# Nanobody variants against the rice protein Os05g0545200

Target, Os05g0545200 from Oryza (possibly a single domain): MTPDDNALITLKKGSKLIKYSRKGKPKIREFRLSSDENTLVWYSHNKEKCLRLSSVSKVIPGQRTAVFRRFLRPEKDYLSFSLIYKNGQRSLDLVKYKFFVLVFINWG

Starting nanobody, numbered sequentially along the chain: QVQLQESGGGLVQPGGSLRLSCAASGRSLLLRATGWFRQAPGKGREFVASIIAIKGVTDYTDSVKGRFTISRDNAKNTMYLQMNNLKPEDTATYYCARGRYTRLSRRPEDYDHWGQGTQVTVSS

Computed backbone of the complex, before any changes:
């Protein structure tokens, strides 16, 4: 199984990503890919949010959008990407969250 | 489940053009590789072109570069192959296919769903 296979399976089951927003600090949100692979779903403020991937015009790797520039973390650039939609006017700005690596950090 | 339906094949003179369409139902063509393969009688399926629709990345076999263009209409869940300056050696049954992975591949075994094919014949 390739890394690409694991990513899709994990995203369909639900995966934590760090979501940047136009206001406020970045927050961890659970994202789920629909079974038809066309809709990305998450919850914010007790509301279900979604983005139809067919409406995405561009995927930009790295922290390259105005939303990211509010809280740049250059060390996370290689884990970061943006989905551009609404004719380029909006972005969904995400950072991969490696929760498993954090579990192995030693503490007393 | 995904189902793929090709259309747009036909008979054309050398130098002519055709546009093939691949409409998908059931599942999206957006995240996984999708591509075109062709098969002449008595031969195996030969890679022609592939795309990952949401990333906009493409790959082409050398013999079609500059003549064929793979593209997408994400809203219609449809992939296209524009074939210009057609040559007799392009004569084949053309199949669209959806890949197992989110990376480009030229290998038919990396594709798990196939259309039934559309005939392209280039003859004077």
């Amino acid at each position: 199984m390739t890394p690409d296979d694991n990513a899709l399976i994990t995203l369909k089951k639900g995966s934590k990503l760090i979501k940047y927003s136009r206001k406020g600090k970045p927050k961890i949100r659970e994202f789920r890919l629909s079974s038809d692979e066309n809709t990305l779903v998450w919850y914010s403020h007790n509301k279900e949010k979604c983005l139809r991937l067919s409406s995405v015009s561009k995927v930009i790797p790295g922290q390259r959008t105005a939303v990211f520039r509010r809280f740049l973390r250059p060390e996370k650039d290689y884990l970061s990407f943006s989905l551009i939609y609404k004719n380029g006017q909006r972005s969904l700005d995400l950072v991969k969250y490696k929760f498993f690596v954090l579990v192995f950090i030693n503490w007393g | 489940q995904v189902q793929l339906q090709e259309s747009g094949g036909g008979l054309v003179q050398p130098g002519g053009s055709l546009r093939l369409s691949c409409a998908a139902s059931g599942r999206s063509l957006l995240l996984r590789a999708t591509g075109w393969f062709r098969q002449a009688p008595g031969k195996g399926r030969e890679f022609v072109a592939s795309i990952i629709a949401i990333k906009g990345v493409t790959d082409y076999t050398d013999s079609v570069k500059g003549r064929f263009t793979i593209s997408r209409d994400n809203a219609k869940n449809t992939m296209y192959l524009q074939m210009n300056n057609l040559k007799p050696e392009d004569t084949a049954t053309y199949y669209c296919a959806r890949g197992r992975y989110t990376r480009l591949s030229r290998r038919p075994e990396d594709y798990d769903h196939w259309g039934q094919g559309t005939q392209v014949t280039v003859s004077s």

All structures and binding effects described here were computed, and none was measured.

## R27->F/L31->D

In the binder's CDR1, R27 lay near the like-charged target K12, and L31 packed against target L8, L33 and L53. Predicted binding was sharply reduced, and no reliable pose emerged. A carboxylate among three leucines was probably costly, although F27 may have contributed.

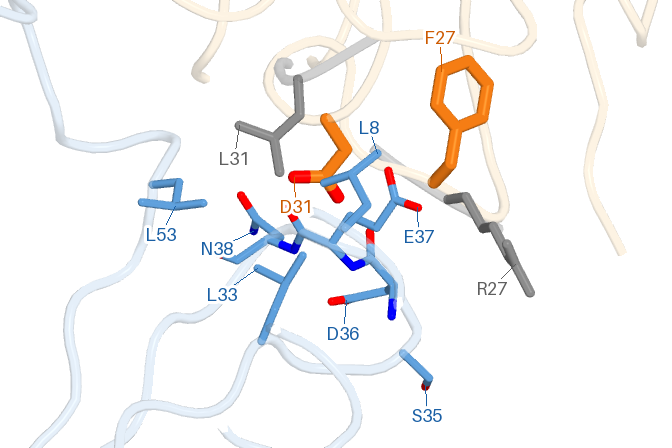
L31->D/R27->F laid onto the earlier pose near target L8, L33, E37 and L53, with old side chains gray, new ones orange and target residues blue. These views use one predicted model apiece and draw its polar contacts as dashes; only those that persist from model to model count as bonds in the text.

## R32->G/I54->A

Binder R32 (CDR1) touched target L8 and formed a salt bridge with E37, while binder I54 (CDR2) rested on target V56. Predicted affinity fell steeply, leaving no dependable pose. The loss of a charge pair, of hydrophobic surface or of both could account for this.

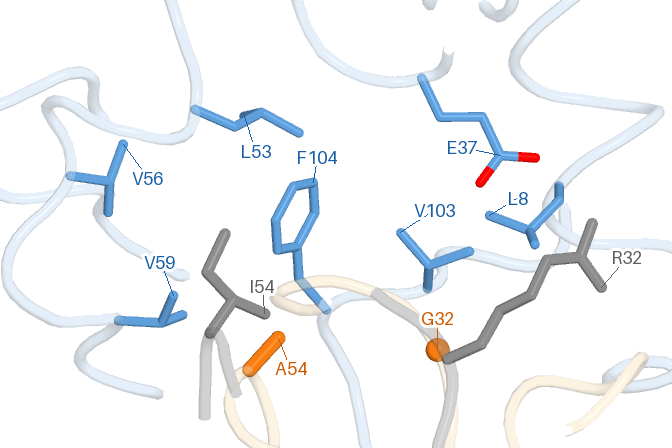
I54->A/R32->G with target L8, E37, V56 and V59.

## R32->Y/T102->N

This variant replaced the binder's salt-bridging R32 along with T102 (CDR3), which contacted target D4 and L8. Predicted binding was reduced. Y32 hydrogen-bonded to target E37 and still touched L8, and N102 bonded to the target V103 backbone. Binder R27 took up a salt bridge with E37, but binder S28 lost its backbone bond to target D36. The new polar contacts apparently did not make up for the original ones.

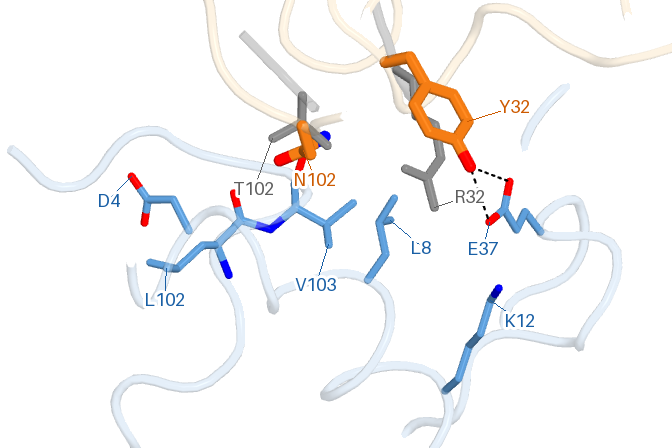
T102->N/R32->Y with target D4, L8, E37 and V103.

## L30->E/R103->E

Binder L30 (CDR1) lay against target L53 and S54, whereas binder R103 (CDR3) only grazed target T2. Predicted affinity fell. E30 kept both neighbours, and E103 settled against target D4. Repulsion between those two acids was a plausible cause, as was placing a charge beside target L53.

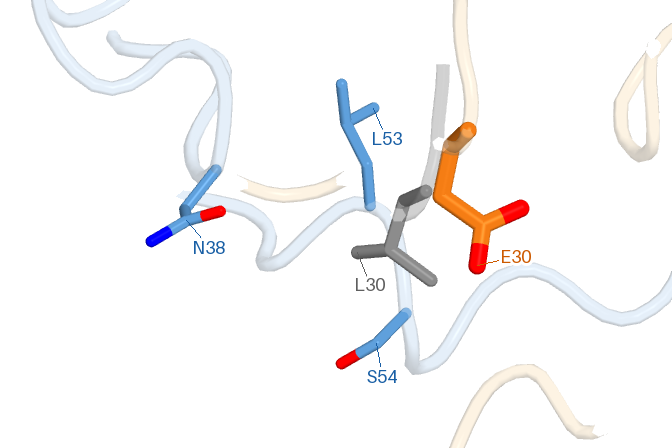
L30->E with target N38, L53 and S54.

## I54->D/R103->D

Aspartate replaced both binder I54, the partner of target V56, and the lightly engaged binder R103. The reduction in predicted binding was large, and the complex could not be modelled with confidence. D54 would have faced a nonpolar surface and D103 the target's acidic N-terminal stretch, so either could have been responsible.

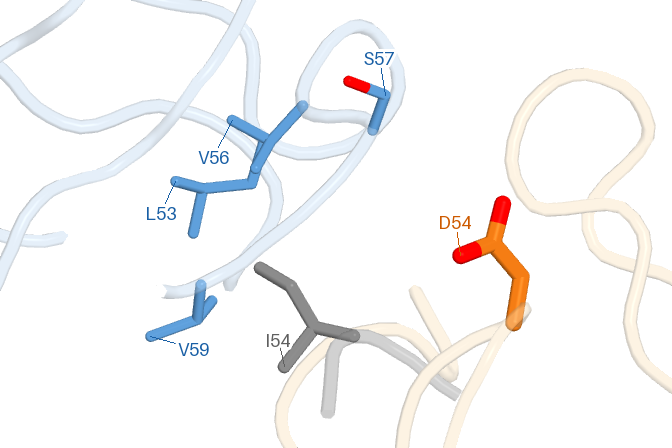
I54->D laid onto the earlier pose near target L53, V56 and V59.

## L29->F/L30->T

Binder L29 (CDR1) had no persistent target contact, and its neighbour L30 touched target L53 and S54. Predicted binding was essentially unchanged, so the starting design was kept. F29 remained unengaged, T30 retained only target L53, and binder S28 switched its hydrogen bonding from target D36 to N38. A smaller, uncharged residue seemed acceptable at position 30.

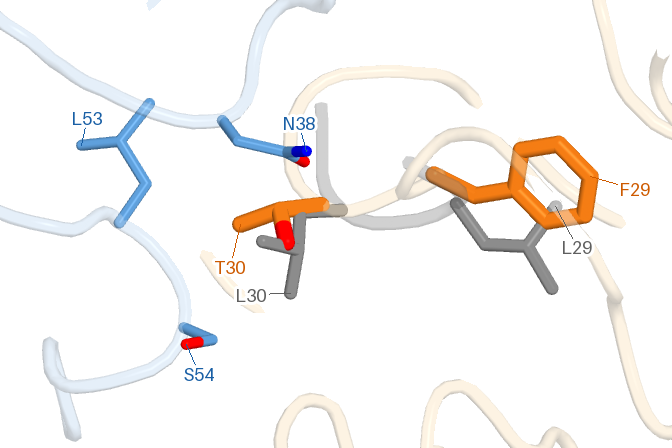
L30->T/L29->F with target N38, L53 and S54.

## V57->I/L104->P

Neither V57 (CDR2) nor L104 (CDR3) of the binder touched the target consistently. These changes left predicted binding about the same and were not retained. Both new residues also lacked steady contacts. Small shifts elsewhere, including a new bond from binder framework N74 to the target L53 backbone and the loss of the bond to target D36, may have cancelled out.

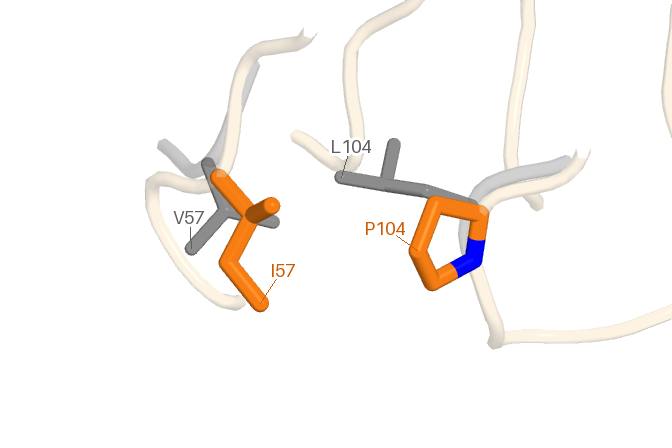
V57->I/L104->P, with the old binder laid onto the new pose and no target residue near enough to draw.

## R27->M/L30->V

Binder R27 sat close to target K12, and binder L30 covered target L53 and S54. Predicted binding was improved, and this variant became the best design so far. M27 made no lasting contact, and V30 kept both of leucine's partners. The gain came despite the loss of the backbone bond between binder S28 and target D36. Relief of repulsion from K12 or a neater fit of valine could explain it, but the two were not separated.

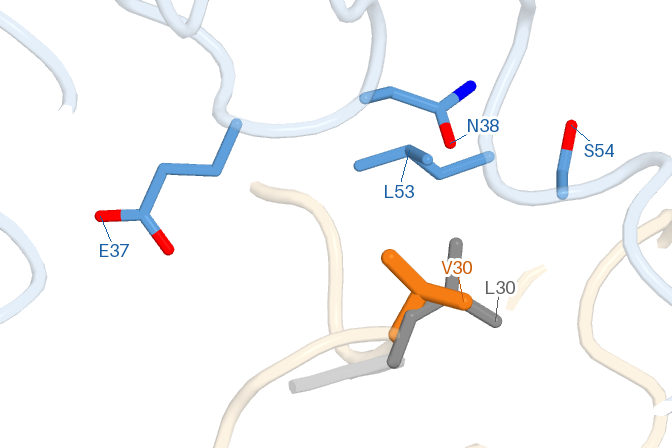
L30->V with target E37, N38, L53 and S54.

## S28->H/L31->F

In the best design so far, binder S28 (CDR1) touched target E37, and binder L31 occupied a hydrophobic patch formed by target L8, L33, L53, V103 and F104. Predicted affinity fell substantially. H28 bonded through backbone to target N38 and reached L53 and S54, while F31 gained target L11 but lost V103. The pose shifted, bringing binder I54 and K55 against target W107. The larger side chains may have found their new contacts at the expense of the overall fit.

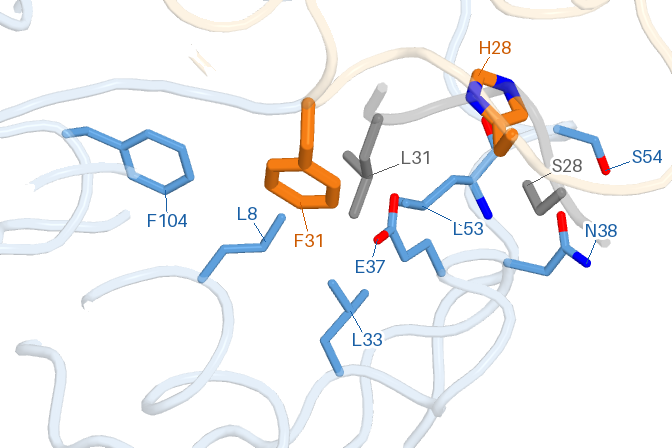
L31->F/S28->H with target L8, L33, N38, L53 and F104.

## I54->S/R100->Y

Binder I54 now lay against target V56 and V59, and binder R100 (CDR3) brushed target L8. With both replaced, predicted binding was greatly reduced and no credible pose was found. As with alanine and aspartate, serine probably covered the target valines poorly, though position 54 was never changed alone.

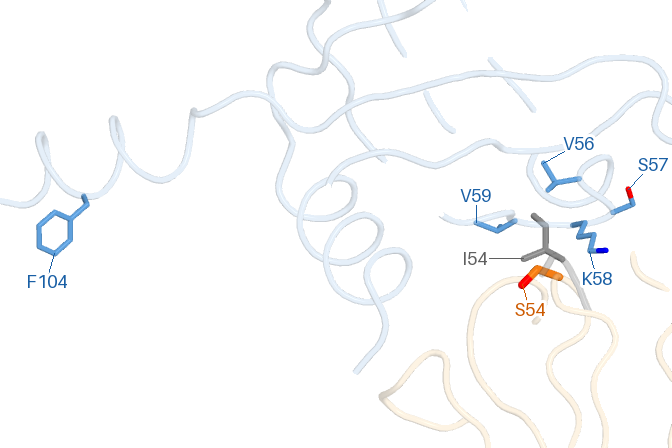
I54->S with target V56, V59 and F104.

## S28->Y/K55->Y

Binder S28 contacted target E37. Binder K55 (CDR2) hydrogen-bonded to the target L102 backbone and ran along V103, F104 and I105. The double tyrosine variant had reduced predicted binding. Y28 restored the backbone bond to target D36, and Y55 bonded to the target F104 backbone while touching V59 and W107. Giving up lysine's packing along the loop may have mattered, but the contacts offered no clear explanation.

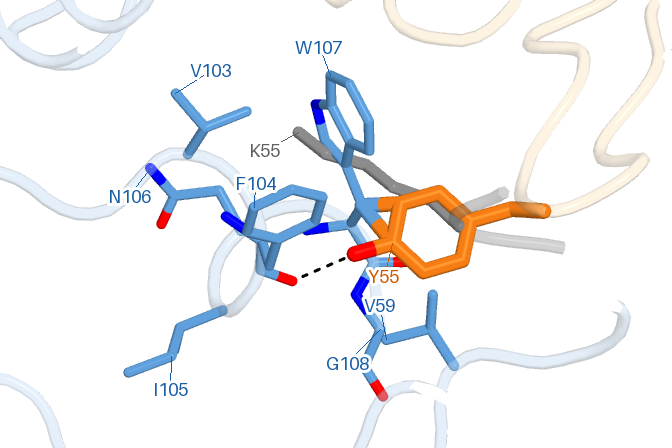
K55->Y with target V59, V103, F104, I105 and W107.

## S28->D/Y101->N

The binder residues changed were S28, beside target E37, and Y101 (CDR3), which lay on target D5. A large fall in predicted affinity followed. D28 touched target N38 instead, N101 stayed on D5, and binder R103 reached target D4. The modest contact changes did not explain so large an effect, although an acid near target D36 and E37 and the loss of an aromatic surface were both possible costs.

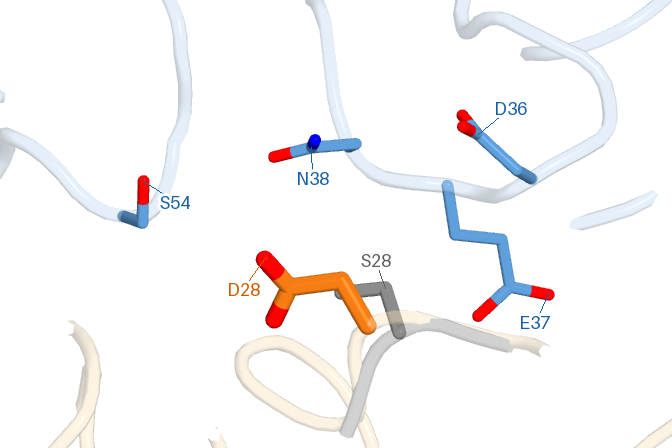
S28->D with target D36, E37 and N38.

## L31->Q/T102->R

Binder L31 filled the hydrophobic patch, and binder T102 touched its edge at target L8 and V103. Predicted binding was severely reduced, with no trustworthy pose. Both changes brought strongly polar groups to nonpolar partners, where the cost of shedding water would probably go unrepaid.

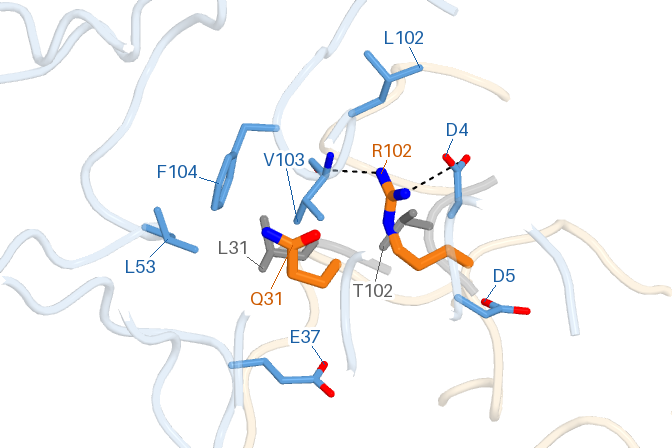
T102->R/L31->Q with target D4, D5, L53, V103 and F104.

## L31->W/Y101->F

Tryptophan replaced binder L31 in the patch, and binder Y101, next to target D5, lost its hydroxyl. Predicted affinity fell far below that of the best design so far, and the pose was uncertain. Together with the phenylalanine variant, this suggested that position 31 had little room for a ring, though a role for the Y101 hydroxyl could not be excluded.

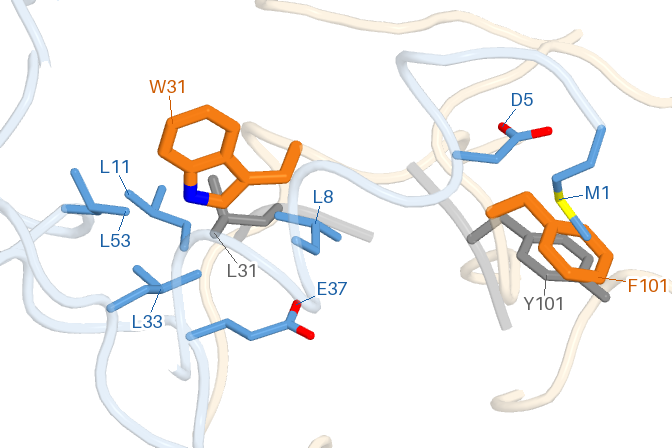
L31->W/Y101->F with target D5, L8, L11, L33 and L53.

## S28->A/L31->P

This variant altered binder S28, at target E37, and binder L31, which spanned the patch. Predicted binding was reduced. A28 touched target N38, and P31 kept only target L8, losing L33, L53, V103 and F104. Proline was probably too short to fill the site and may also have constrained CDR1.

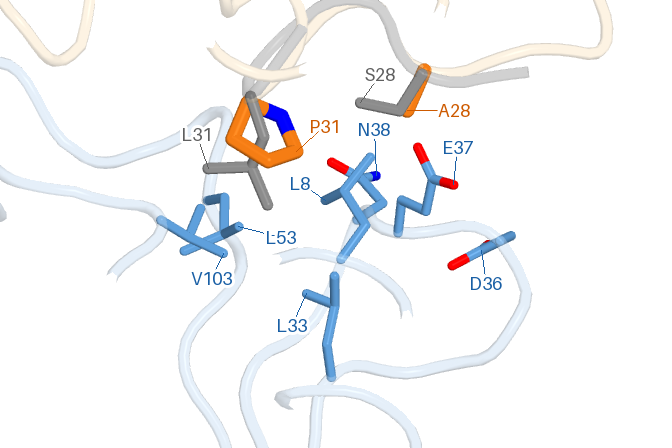
L31->P/S28->A with target L8, L33, N38, L53 and V103.

## L31->M/K55->Q

Binder L31 sat in the patch, and binder K55 followed the adjoining target loop, bonding to the L102 backbone. Predicted affinity rose, making this the best design so far. M31 kept all of leucine's partners. Q55 hydrogen-bonded to the backbone of target V103 and F104 and packed against F104. Binder V57 gained contact with target N106, while binder S28 left target E37. Methionine's flexibility may have suited the patch, and glutamine's amide can both donate and accept backbone hydrogen bonds, but neither change was tested alone.

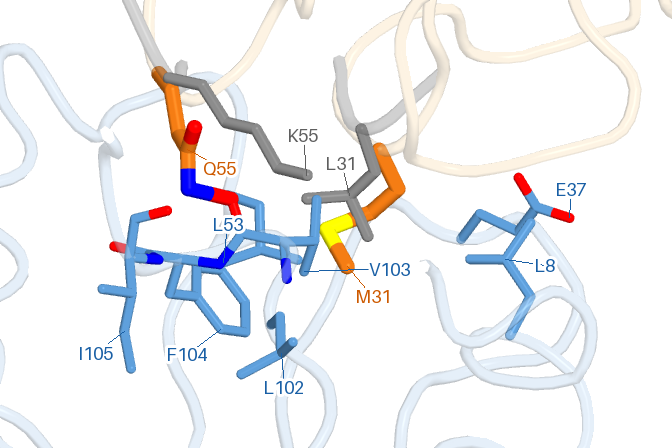
L31->M/K55->Q with target L8, L53, L102, V103 and F104.

## V30->L/M31->L

Both starting leucines were restored, replacing binder V30, which touched target L53, and binder M31 in the patch. Predicted binding was reduced. L30 added target S54, and L31 had the same partners as methionine. However, binder Q55 lost its bond to the target F104 backbone, and binder V57 lost target N106. The valine and methionine pair therefore seemed to help seat CDR2, although their individual shares remained unknown.

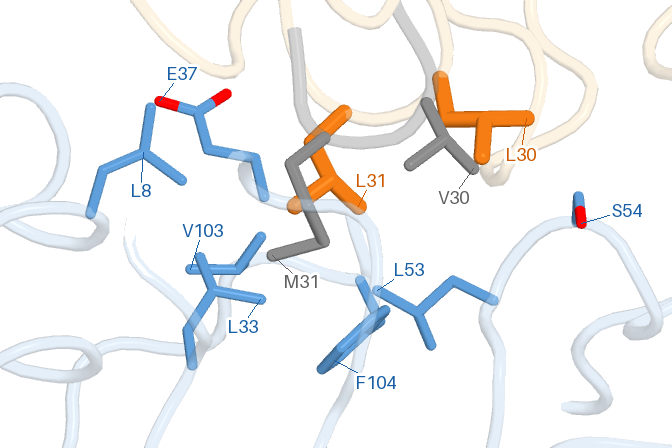
M31->L/V30->L with target L8, L33, L53, S54 and F104.

## Final design and target preferences

The best design overall carried R27->M/L30->V/L31->M/K55->Q, and its predicted binding was greatly improved over the start, with a confidently modelled interface.

Final sequence: QVQLQESGGGLVQPGGSLRLSCAASGMSLVMRATGWFRQAPGKGREFVASIIAIQGVTDYTDSVKGRFTISRDNAKNTMYLQMNNLKPEDTATYYCARGRYTRLSRRPEDYDHWGQGTQVTVSS

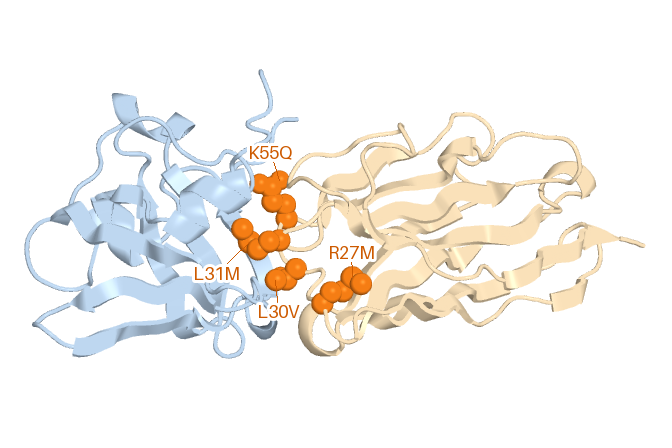
The whole final complex, with the target pale blue, the binder pale orange and side chains that differ from the start shown as orange spheres.

Because changes were always made in pairs, the preferences at single positions are inferences. The predictions favored a medium-sized, non-aromatic hydrophobic residue at binder position 31 to fill the patch of target L8, L33, L53, V103 and F104. Methionine did best, with a compact valine at position 30 against target L53. In CDR2, they favored I54 against target V56 and F104, and a glutamine at 55 to bond with the backbone of target V103 and F104.

Around this core, the predictions favored keeping binder R32 and R103, which in the final model formed salt bridges with target E37 and D5, respectively. They also favored keeping binder Y101 on target D5, T102 on target L8 and V103, and serine at 28, with a neutral residue at 27 in place of the arginine near target K12.

Lower predicted affinity accompanied polar, aromatic or proline residues at binder position 31, small or polar residues at 54, and acids at 28, 30 or 103. Extra contacts were no guarantee of a predicted gain, particularly when larger side chains came with a shifted pose.